# Side-chain edits in a minibinder against an isochorismatase-like protein

The target is an isochorismatase-like domain-containing protein from Gammaproteobacteria.

Target sequence: MMAVPRVVMVIDMQNGVFATPRFDREGRVARINQLMAGAEQVIIIQHTEPGGLEEDSPGFAFLPELNVPQNALRVTKTACDAFYRTPLEALLRERHIDAFVVCGCASDYCVDTTIKQAASRGFQLTIARDAHTTADRSAATAPVLIDHYNAVWSTLTVPDNPLRVVATDDILRAWQAN

Starting binder sequence: PSDEELRELYEELLREIRAAREGFDAEAFIRRFRNITQEEFQMEMRVLNRILRELRDPELRKIAAKVRFRLRVQFI

The predicted pose of the binder on its target:
């Protein structure tokens, strides 16, 4: 079995994104901080747009309780797909990063879109099943959506590159055993 | 959606944007857009984008952008 790489991508954990209530913010942030502390490389994805996520605004900034390491690589995006018109793929290839852990917000939009795009581009992904979050939707509550998307990713047809959906504690244990 | 529905929504949103000049209440817009359906999202976005194209007042344009963001952030 391939070891879980010590690289984590953290998606959209920003003040402006969390102005809308998100399920279990305290727990998600705590687990994301554990992943970032244990990782050899963190990739921070930040969304930008007018009205609340301008790059020079408080909304763009990380949540105050996030402990982002100084060596984190930062990518700014304007779409749910973190690869769309960004240097993300080039940055990952240049650094020989072929596999990483994914966490962040929101489970059913930026997280899902970026996961599926990364998988299709050949990246080997582990999703931290308890380190992504979303808001209630008209069709389903946030806990239901989180459980559903974990199920989708764990069963997604990507020939020769299946996604792994793993609890944060198990990722951390795997990193410690290496 | 009908032309009449779009015009009514335009007038409603513009009134709310103008009223927000006295103080932007982010929570009110979050509540307005919480649990919005896909059809409602598309209609609100279409109207807000039109308002942003047509408004001339820089202060009102900033407010309109803040309102549009409170809708879009639901789906990020």
């Amino acid at each position: 079995m391939m070891a879980v790489p010590r690289v984590v991508m953290v998606i959209d954990m920003q003040n402006g994104v969390f102005a809308t209530p998100r399920f279990d913010r305290e727990g998600r942030v705590a687990r994301i901080n554990q992943l970032m502390a244990g990782a050899e490389q963190v990739i921070i994805i930040q969304h930008t747009e007018p009205g609340g996520l301008e790059e020079d605004s408080p909304g763009f900034a990380f949540l105050p309780e996030l402990n982002v390491p100084q060596n984190a690589l930062r990518v700014t995006k304007t779409a749910c797909d973190a690869f769309y018109r960004t240097p993300l793929e080039a940055l990952l290839r240049e650094r020989h990063i072929d596999a990483f852990v994914v966490c962040g917000c929101a489970s059913d939009y930026c997280v899902d879109t970026t996961i599926k795009q990364a998988a299709s581009r050949g990246f080997q992904l582990t999703i931290a099943r308890d380190a992504h979050t979303t808001a209630d939707r008209s069709a389903a509550t946030a806990p239901v959506l989180i459980d559903h998307y974990n199920a989708v990713w764990s069963t997604l047809t990507v020939p020769d590159n299946p996604l792994r959906v793993v609890a944060t504690d198990d990722i951390l244990r795997a990193w410690q055993a290496n | 959606p009908s032309d009449e529905e779009l015009r009514e929504l335009y007038e409603e949103l513009l009134r709310e944007i103008r009223a927000a000049r006295e103080g932007f209440d982010a929570e009110a817009f979050i509540r307005r857009f919480r649990n919005i359906t896909q059809e409602e999202f598309q209609m609100e976005m279409r109207v807000l984008n039109r308002i942003l194209r047509e408004l001339r007042d820089p202060e009102l344009r900033k407010i309109a952008a803040k309102v549009r963001f409170r809708l879009r952030v639901q789906f990020i």

Nothing here is measured in a lab: every structure and every outcome is a computer prediction.

## Tryptophan in place of Phe75

Q: The starting binder is our first template, the design to beat. What happens with tryptophan in place of Phe75, in its C-terminal tail?

A: The candidate ranks lower. Phe75 rests against the target's Tyr109 and Arg137, both suitable partners for an aromatic ring. The larger ring system of tryptophan may not fit there, but this candidate cannot be placed reliably on the target, so its contacts are unknown. Phe75 stays.

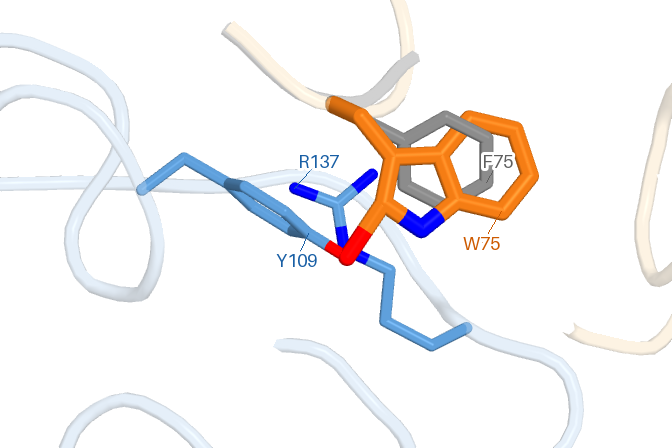
Tryptophan (orange) in place of the binder's Phe75 (gray), with the target's Tyr109 and Arg137 in blue. Here and below, any dashes link polar atoms that lie close in one sampled model; some don't hold up in repeat predictions, and the text doesn't count them.

## Glutamine in place of Lys66

Q: Does glutamine in place of Lys66, in the binder's fourth helix, make a difference?

A: It scores about level with the template. Lysine and glutamine both lie against the target's Gly51, which suggests that this contact has little need of a positive charge. The template keeps Lys66.

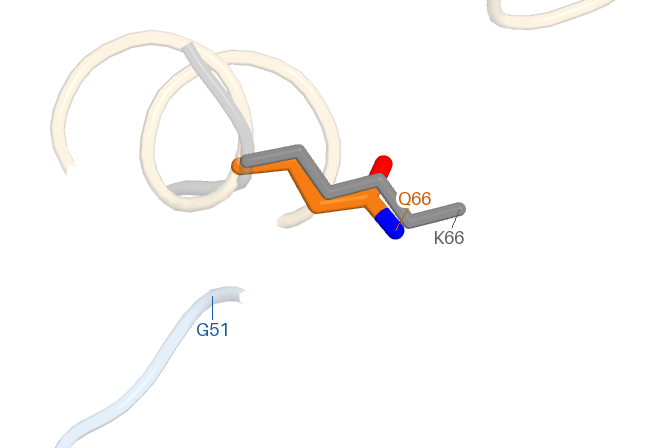
Glutamine in place of the binder's Lys66, beside the target's Gly51.

## Leucine in place of Tyr10

Q: What should we expect from leucine in place of Tyr10, in the binder's first helix?

A: This edit is predicted to diminish binding and is dropped. Tyr10 has no consistent contact with the target, and the leucine version has no dependable docked arrangement, so contacts offer no explanation. One possibility is that the tyrosine supports the binder's own fold.

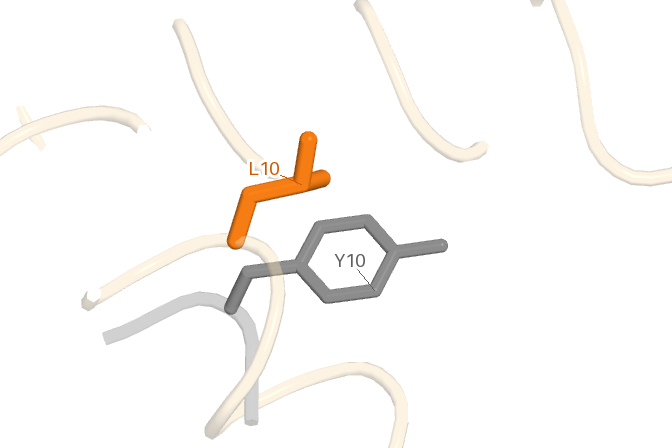
Leucine in place of the binder's Tyr10, with no target residue near enough to show.

## Leucine in place of Ala65

Q: Back in the binder's fourth helix, how does leucine in place of Ala65 fare?

A: It scores above the template. Alanine's methyl group only grazes the target's Pro50 and Gly51, whereas leucine settles against Pro50. A proline ring offers a nonpolar surface, and the longer side chain probably helps by covering it. Leu65 becomes part of the template.

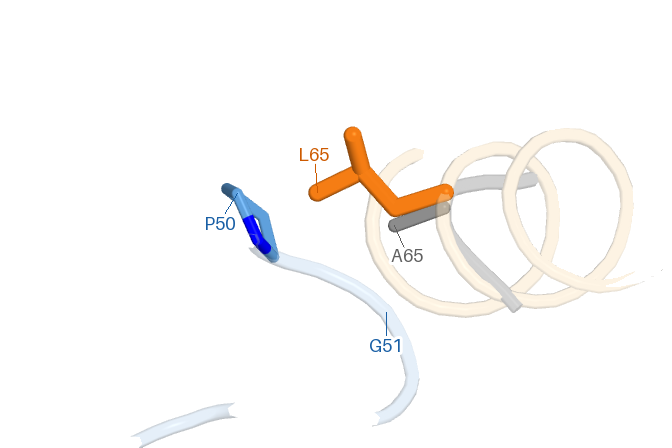
Leucine in place of the binder's Ala65, with the target's Pro50 and Gly51.

## Tyrosine in place of Ile36

Q: Suppose the loop between the binder's second and third helices carries tyrosine in place of Ile36. Where does that candidate rank?

A: Lower than the template. Either residue only brushes the target's Ser138, but elsewhere the binder's Phe75 loses its contact with the target's Arg137. A bulky ring in this loop may shift how the binder sits, with consequences for the tail. Ile36 is retained.

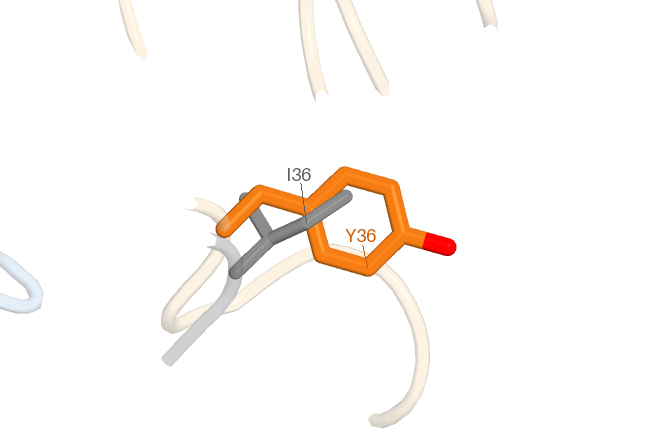
Tyrosine in place of the binder's Ile36, with no target residue within drawing distance.

## Valine in place of Ile76

Q: The binder's chain ends in isoleucine. What does valine in place of Ile76 do?

A: The candidate scores below the template. Ile76 nestles against the target's His47 and Cys110, and its backbone hydrogen-bonds to the target's backbone at Ala106 and Cys110. Valine keeps the packing and the bond to Ala106 but loses the bond to Cys110. Isoleucine's extra carbon may help seat the chain end so that the backbones line up, and the template keeps it.

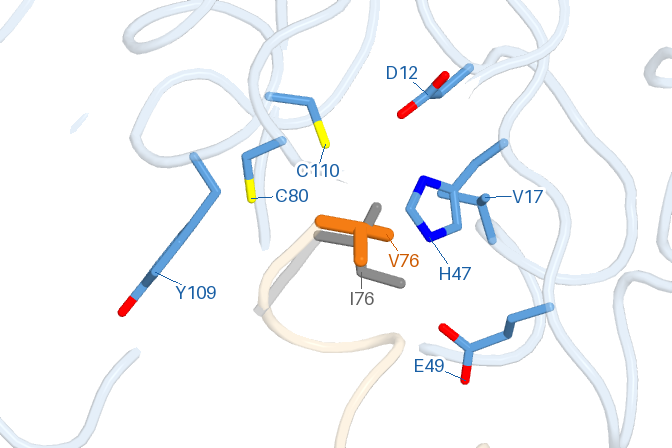
Valine in place of the binder's Ile76, among the target's Asp12, Val17, His47, Glu49, Cys80, Tyr109 and Cys110.

## Asparagine in place of Arg72

Q: Asparagine in place of Arg72 puts a shorter, neutral side chain in the binder's fourth helix. What follows?

A: The ranking hardly moves. Arginine forms a salt bridge with the target's Glu49, while asparagine touches that glutamate and hydrogen-bonds to it. Other contacts appear too: binder Ile30 meets target Ala19, binder Arg70 hydrogen-bonds to the backbone of target Gly51, and binder Gln74 hydrogen-bonds to target Thr20. Together these may offset the missing salt bridge. Arg72 stays in the template.

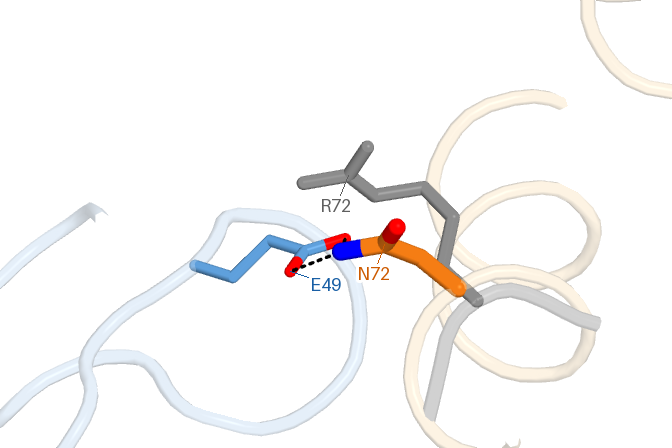
Asparagine in place of the binder's Arg72, next to the target's Glu49.

## Glutamate in place of Gln74

Q: What about glutamate in place of Gln74, a similar shape with a negative charge, at the end of the binder's fourth helix?

A: It is predicted to diminish binding. Both residues hydrogen-bond through the backbone to the target's Arg137. Glutamate adds packing and a hydrogen bond with the target's Thr20, and binder Arg72 gains packing against target Glu49. These added contacts do not account for the decline. Perhaps drawing a charged group partly out of water costs more than they return. The edit is set aside.

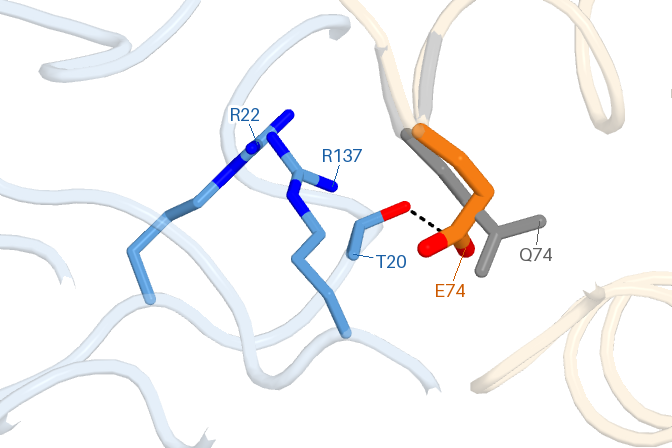
Glutamate in place of the binder's Gln74, with the target's Thr20, Arg22 and Arg137.

## Tyrosine in place of Glu44

Q: How does the binder respond to tyrosine in place of Glu44, in its third helix?

A: Candidate and template rank about equally. Neither side chain keeps up a contact with the target, which may be why such different chemistry matters so little. The template is unchanged.

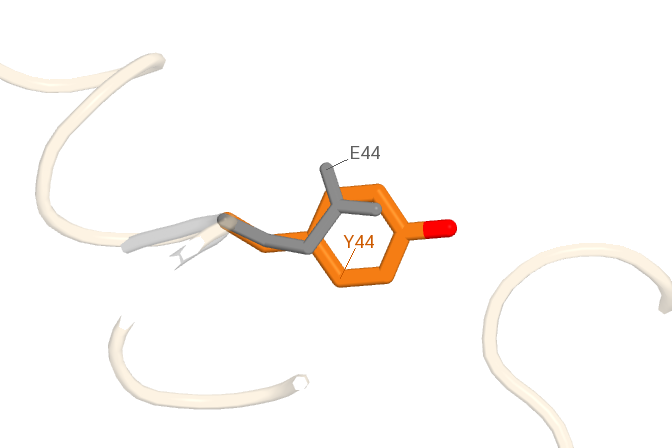
Tyrosine in place of the binder's Glu44, with no target residue close enough to appear.

## Proline in place of Phe75

Q: Returning to the binder's tail, what comes of proline in place of Phe75?

A: The candidate scores far below the template, and its position on the target is uncertain. Proline removes the aromatic ring that lies against the target's Tyr109 and Arg137, and it also restricts the backbone. Either change could contribute. Since tryptophan ranks lower too, the site seems to favor phenylalanine's particular size and shape. Phe75 remains.

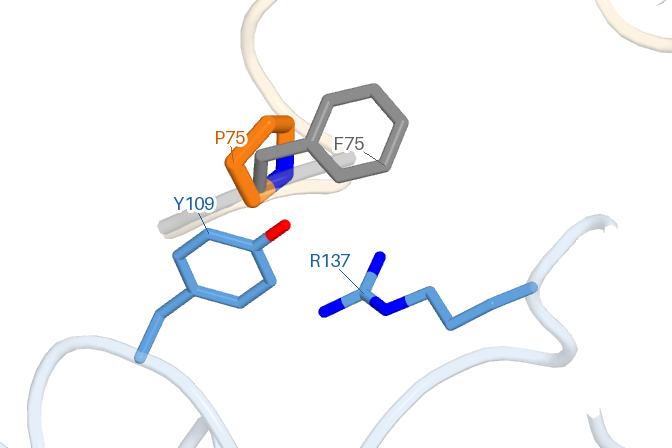
Proline in place of the binder's Phe75, with the target's Tyr109 and Arg137.

## Tryptophan in place of Ile76

Q: And if the binder ends with a larger residue, tryptophan in place of Ile76?

A: That candidate ranks lower. Tryptophan still touches the target's His47, now reaches its Val17 and Leu53, and makes backbone hydrogen bonds to its Arg22 and Arg137. However, the packing against target Cys110 and the backbone bonds to target Ala106 and Cys110 are gone. Nearby, binder Phe75 gives up target Arg137 and gains a backbone hydrogen bond to target Tyr109, while binder Arg72 adds packing with target Glu49.

The large ring appears to push the tail into another arrangement. Both valine and tryptophan lose backbone pairing with the target, which suggests that this pairing matters. Ile76 is kept.

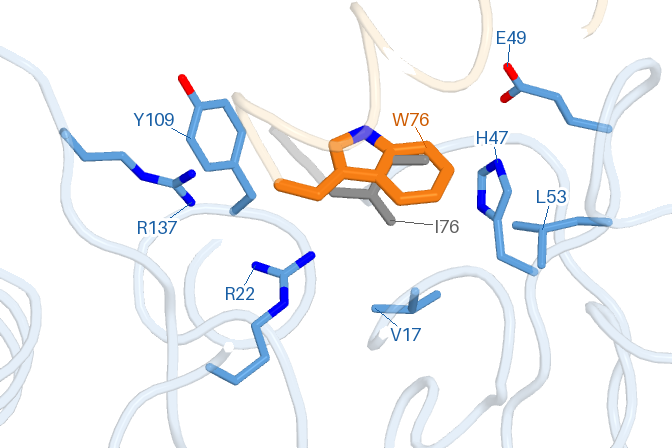
Tryptophan in place of the binder's Ile76, among the target's Val17, Arg22, His47, Glu49, Leu53, Tyr109 and Arg137.

## Leucine in place of Asn35

Q: Consider leucine in place of Asn35, in the loop after the binder's second helix. How does it compare?

A: It is predicted to boost binding. Asparagine only skims the target's Ser138, but leucine lies against its Asp136 and Arg137. Even charged residues have nonpolar carbons near the backbone, and leucine plausibly makes use of them.

Other gains may contribute: binder Ile30 meets target Ala19, binder Arg72 presses against target Glu49, and binder Gln74 hydrogen-bonds to target Thr20. The template now carries Leu35 as well as Leu65.

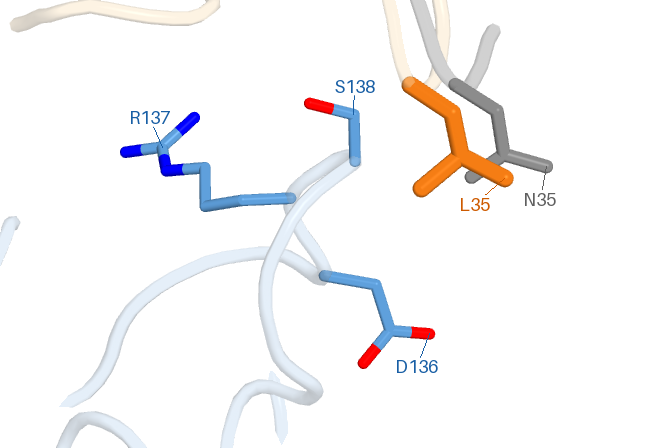
Leucine in place of the binder's Asn35, with the target's Asp136, Arg137 and Ser138.

## Proline in place of Gln38

Q: What is the effect of proline in place of Gln38, at the start of the binder's third helix?

A: The candidate ranks higher. Glutamine has no lasting contact with the target, and proline makes only a glancing one with the target's Ser138, so contacts explain little. Proline is often well suited to the first turn of a helix, and here it may steady the neighboring loop that holds Leu35. Pro38 joins the template.

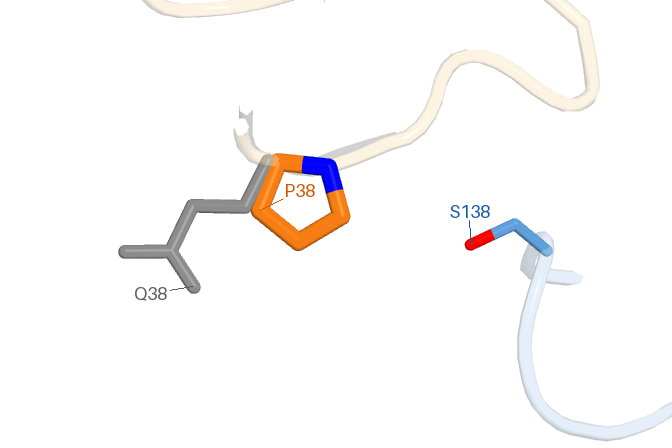
Proline in place of the binder's Gln38, near the target's Ser138.

## Methionine in place of Arg70

Q: Where does methionine in place of Arg70, in the binder's fourth helix, leave the ranking?

A: About where it is. Neither residue engages the target consistently. Binder Lys66 loses its contact with target Gly51, apparently at little cost, so that contact is probably a minor one. The edit is not carried forward.

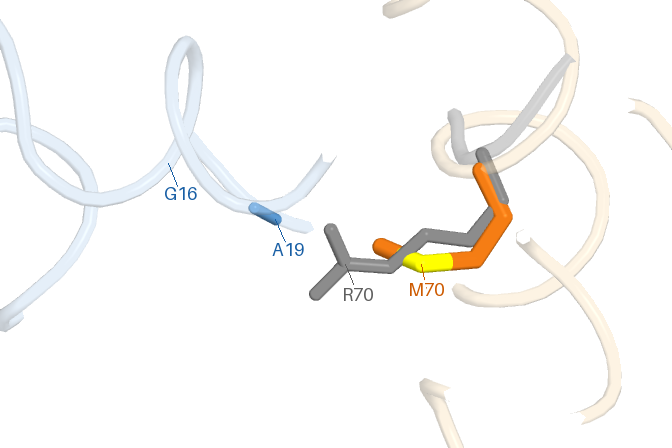
Methionine in place of the binder's Arg70, with the target's Gly16 and Ala19.

## Tryptophan in place of Ile36

Q: With Leu35 and Pro38 now close by in the binder, how does tryptophan in place of Ile36 do?

A: It ranks far lower than the template. Like isoleucine, tryptophan scarcely reaches the target's Ser138. The losses lie elsewhere: the salt bridge from binder Arg34 to target Asp136 disappears, as does the hydrogen bond from binder Gln74 to target Thr20. Tyrosine here also costs a contact at another position, so Ile36 likely has a structural role that large aromatic rings fill poorly. The template keeps isoleucine.

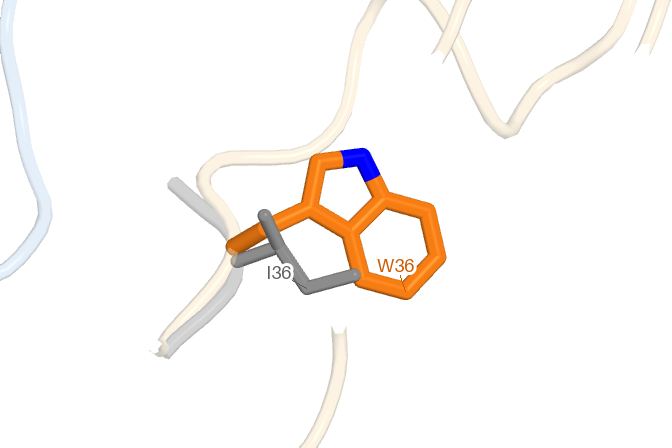
Tryptophan in place of the binder's Ile36, with no target residue near enough to draw.

## Valine in place of Ile30

Q: What happens with valine in place of Ile30, in the binder's second helix?

A: Predicted binding is essentially unchanged. Isoleucine sits against the target's Ala19, while the shorter valine makes only light contact with the target's Ala19, Thr20 and Pro21. Close packing at this spot seems to add little. Ile30 stays.

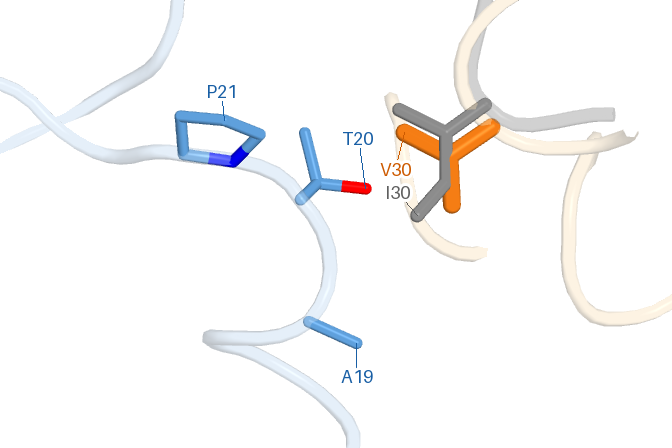
Valine in place of the binder's Ile30, with the target's Ala19, Thr20 and Pro21.

## The resulting design and what the predictions favor

The best candidate overall has leucine in place of Asn35, proline in place of Gln38 and leucine in place of Ala65. It ranks far higher than the starting binder, and its interface is predicted with confidence.

Final binder sequence: PSDEELRELYEELLREIRAAREGFDAEAFIRRFRLITPEEFQMEMRVLNRILRELRDPELRKIALKVRFRLRVQFI

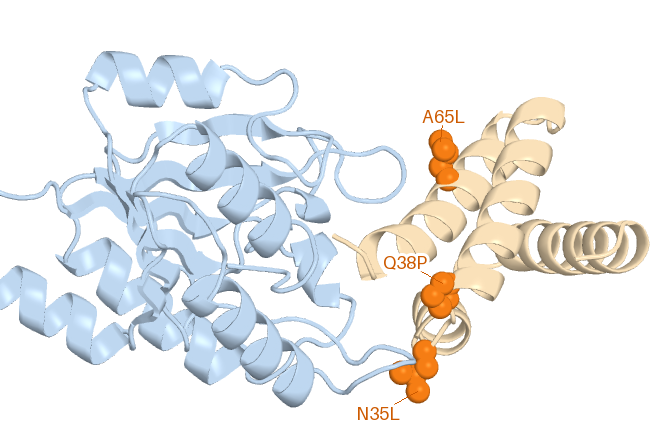
The whole final complex, with the target in pale blue, the binder in pale orange and the side chains that differ from the start as orange spheres.

The predictions favor an interface built on the binder's fourth helix and tail. Isoleucine at position 76 fits against the target's His47 and Cys110 while preserving backbone pairing, and phenylalanine at 75 suits the target's Tyr109 and Arg137. At binder position 74, neutral glutamine is preferred to glutamate. Binder Phe69 covers the target's Gly16, Glu49, Gly51, Gly52 and Leu53, and binder Val73 contacts the target's Val17 and Arg22, although no candidate tests either position. At binder position 72, arginine and asparagine serve about equally as polar partners for the target's Glu49.

Around this core, the predictions favor nonpolar side chains long enough to reach the target's loops: binder Leu65 against target Pro50, and binder Leu35 against target Asp136 and Arg137, beside the salt bridge from binder Arg34. They also favor proline at binder position 38, possibly for its rigidity. The edits tried at binder positions 30, 44, 66 and 70 make little difference.

The binder edits to avoid, by these predictions, are tryptophan or proline at 75, valine or tryptophan at 76, glutamate at 74, large aromatic rings at 36, and leucine at 10. Positions 10 and 36 show that a residue can matter to predicted binding while making little or no contact with the target.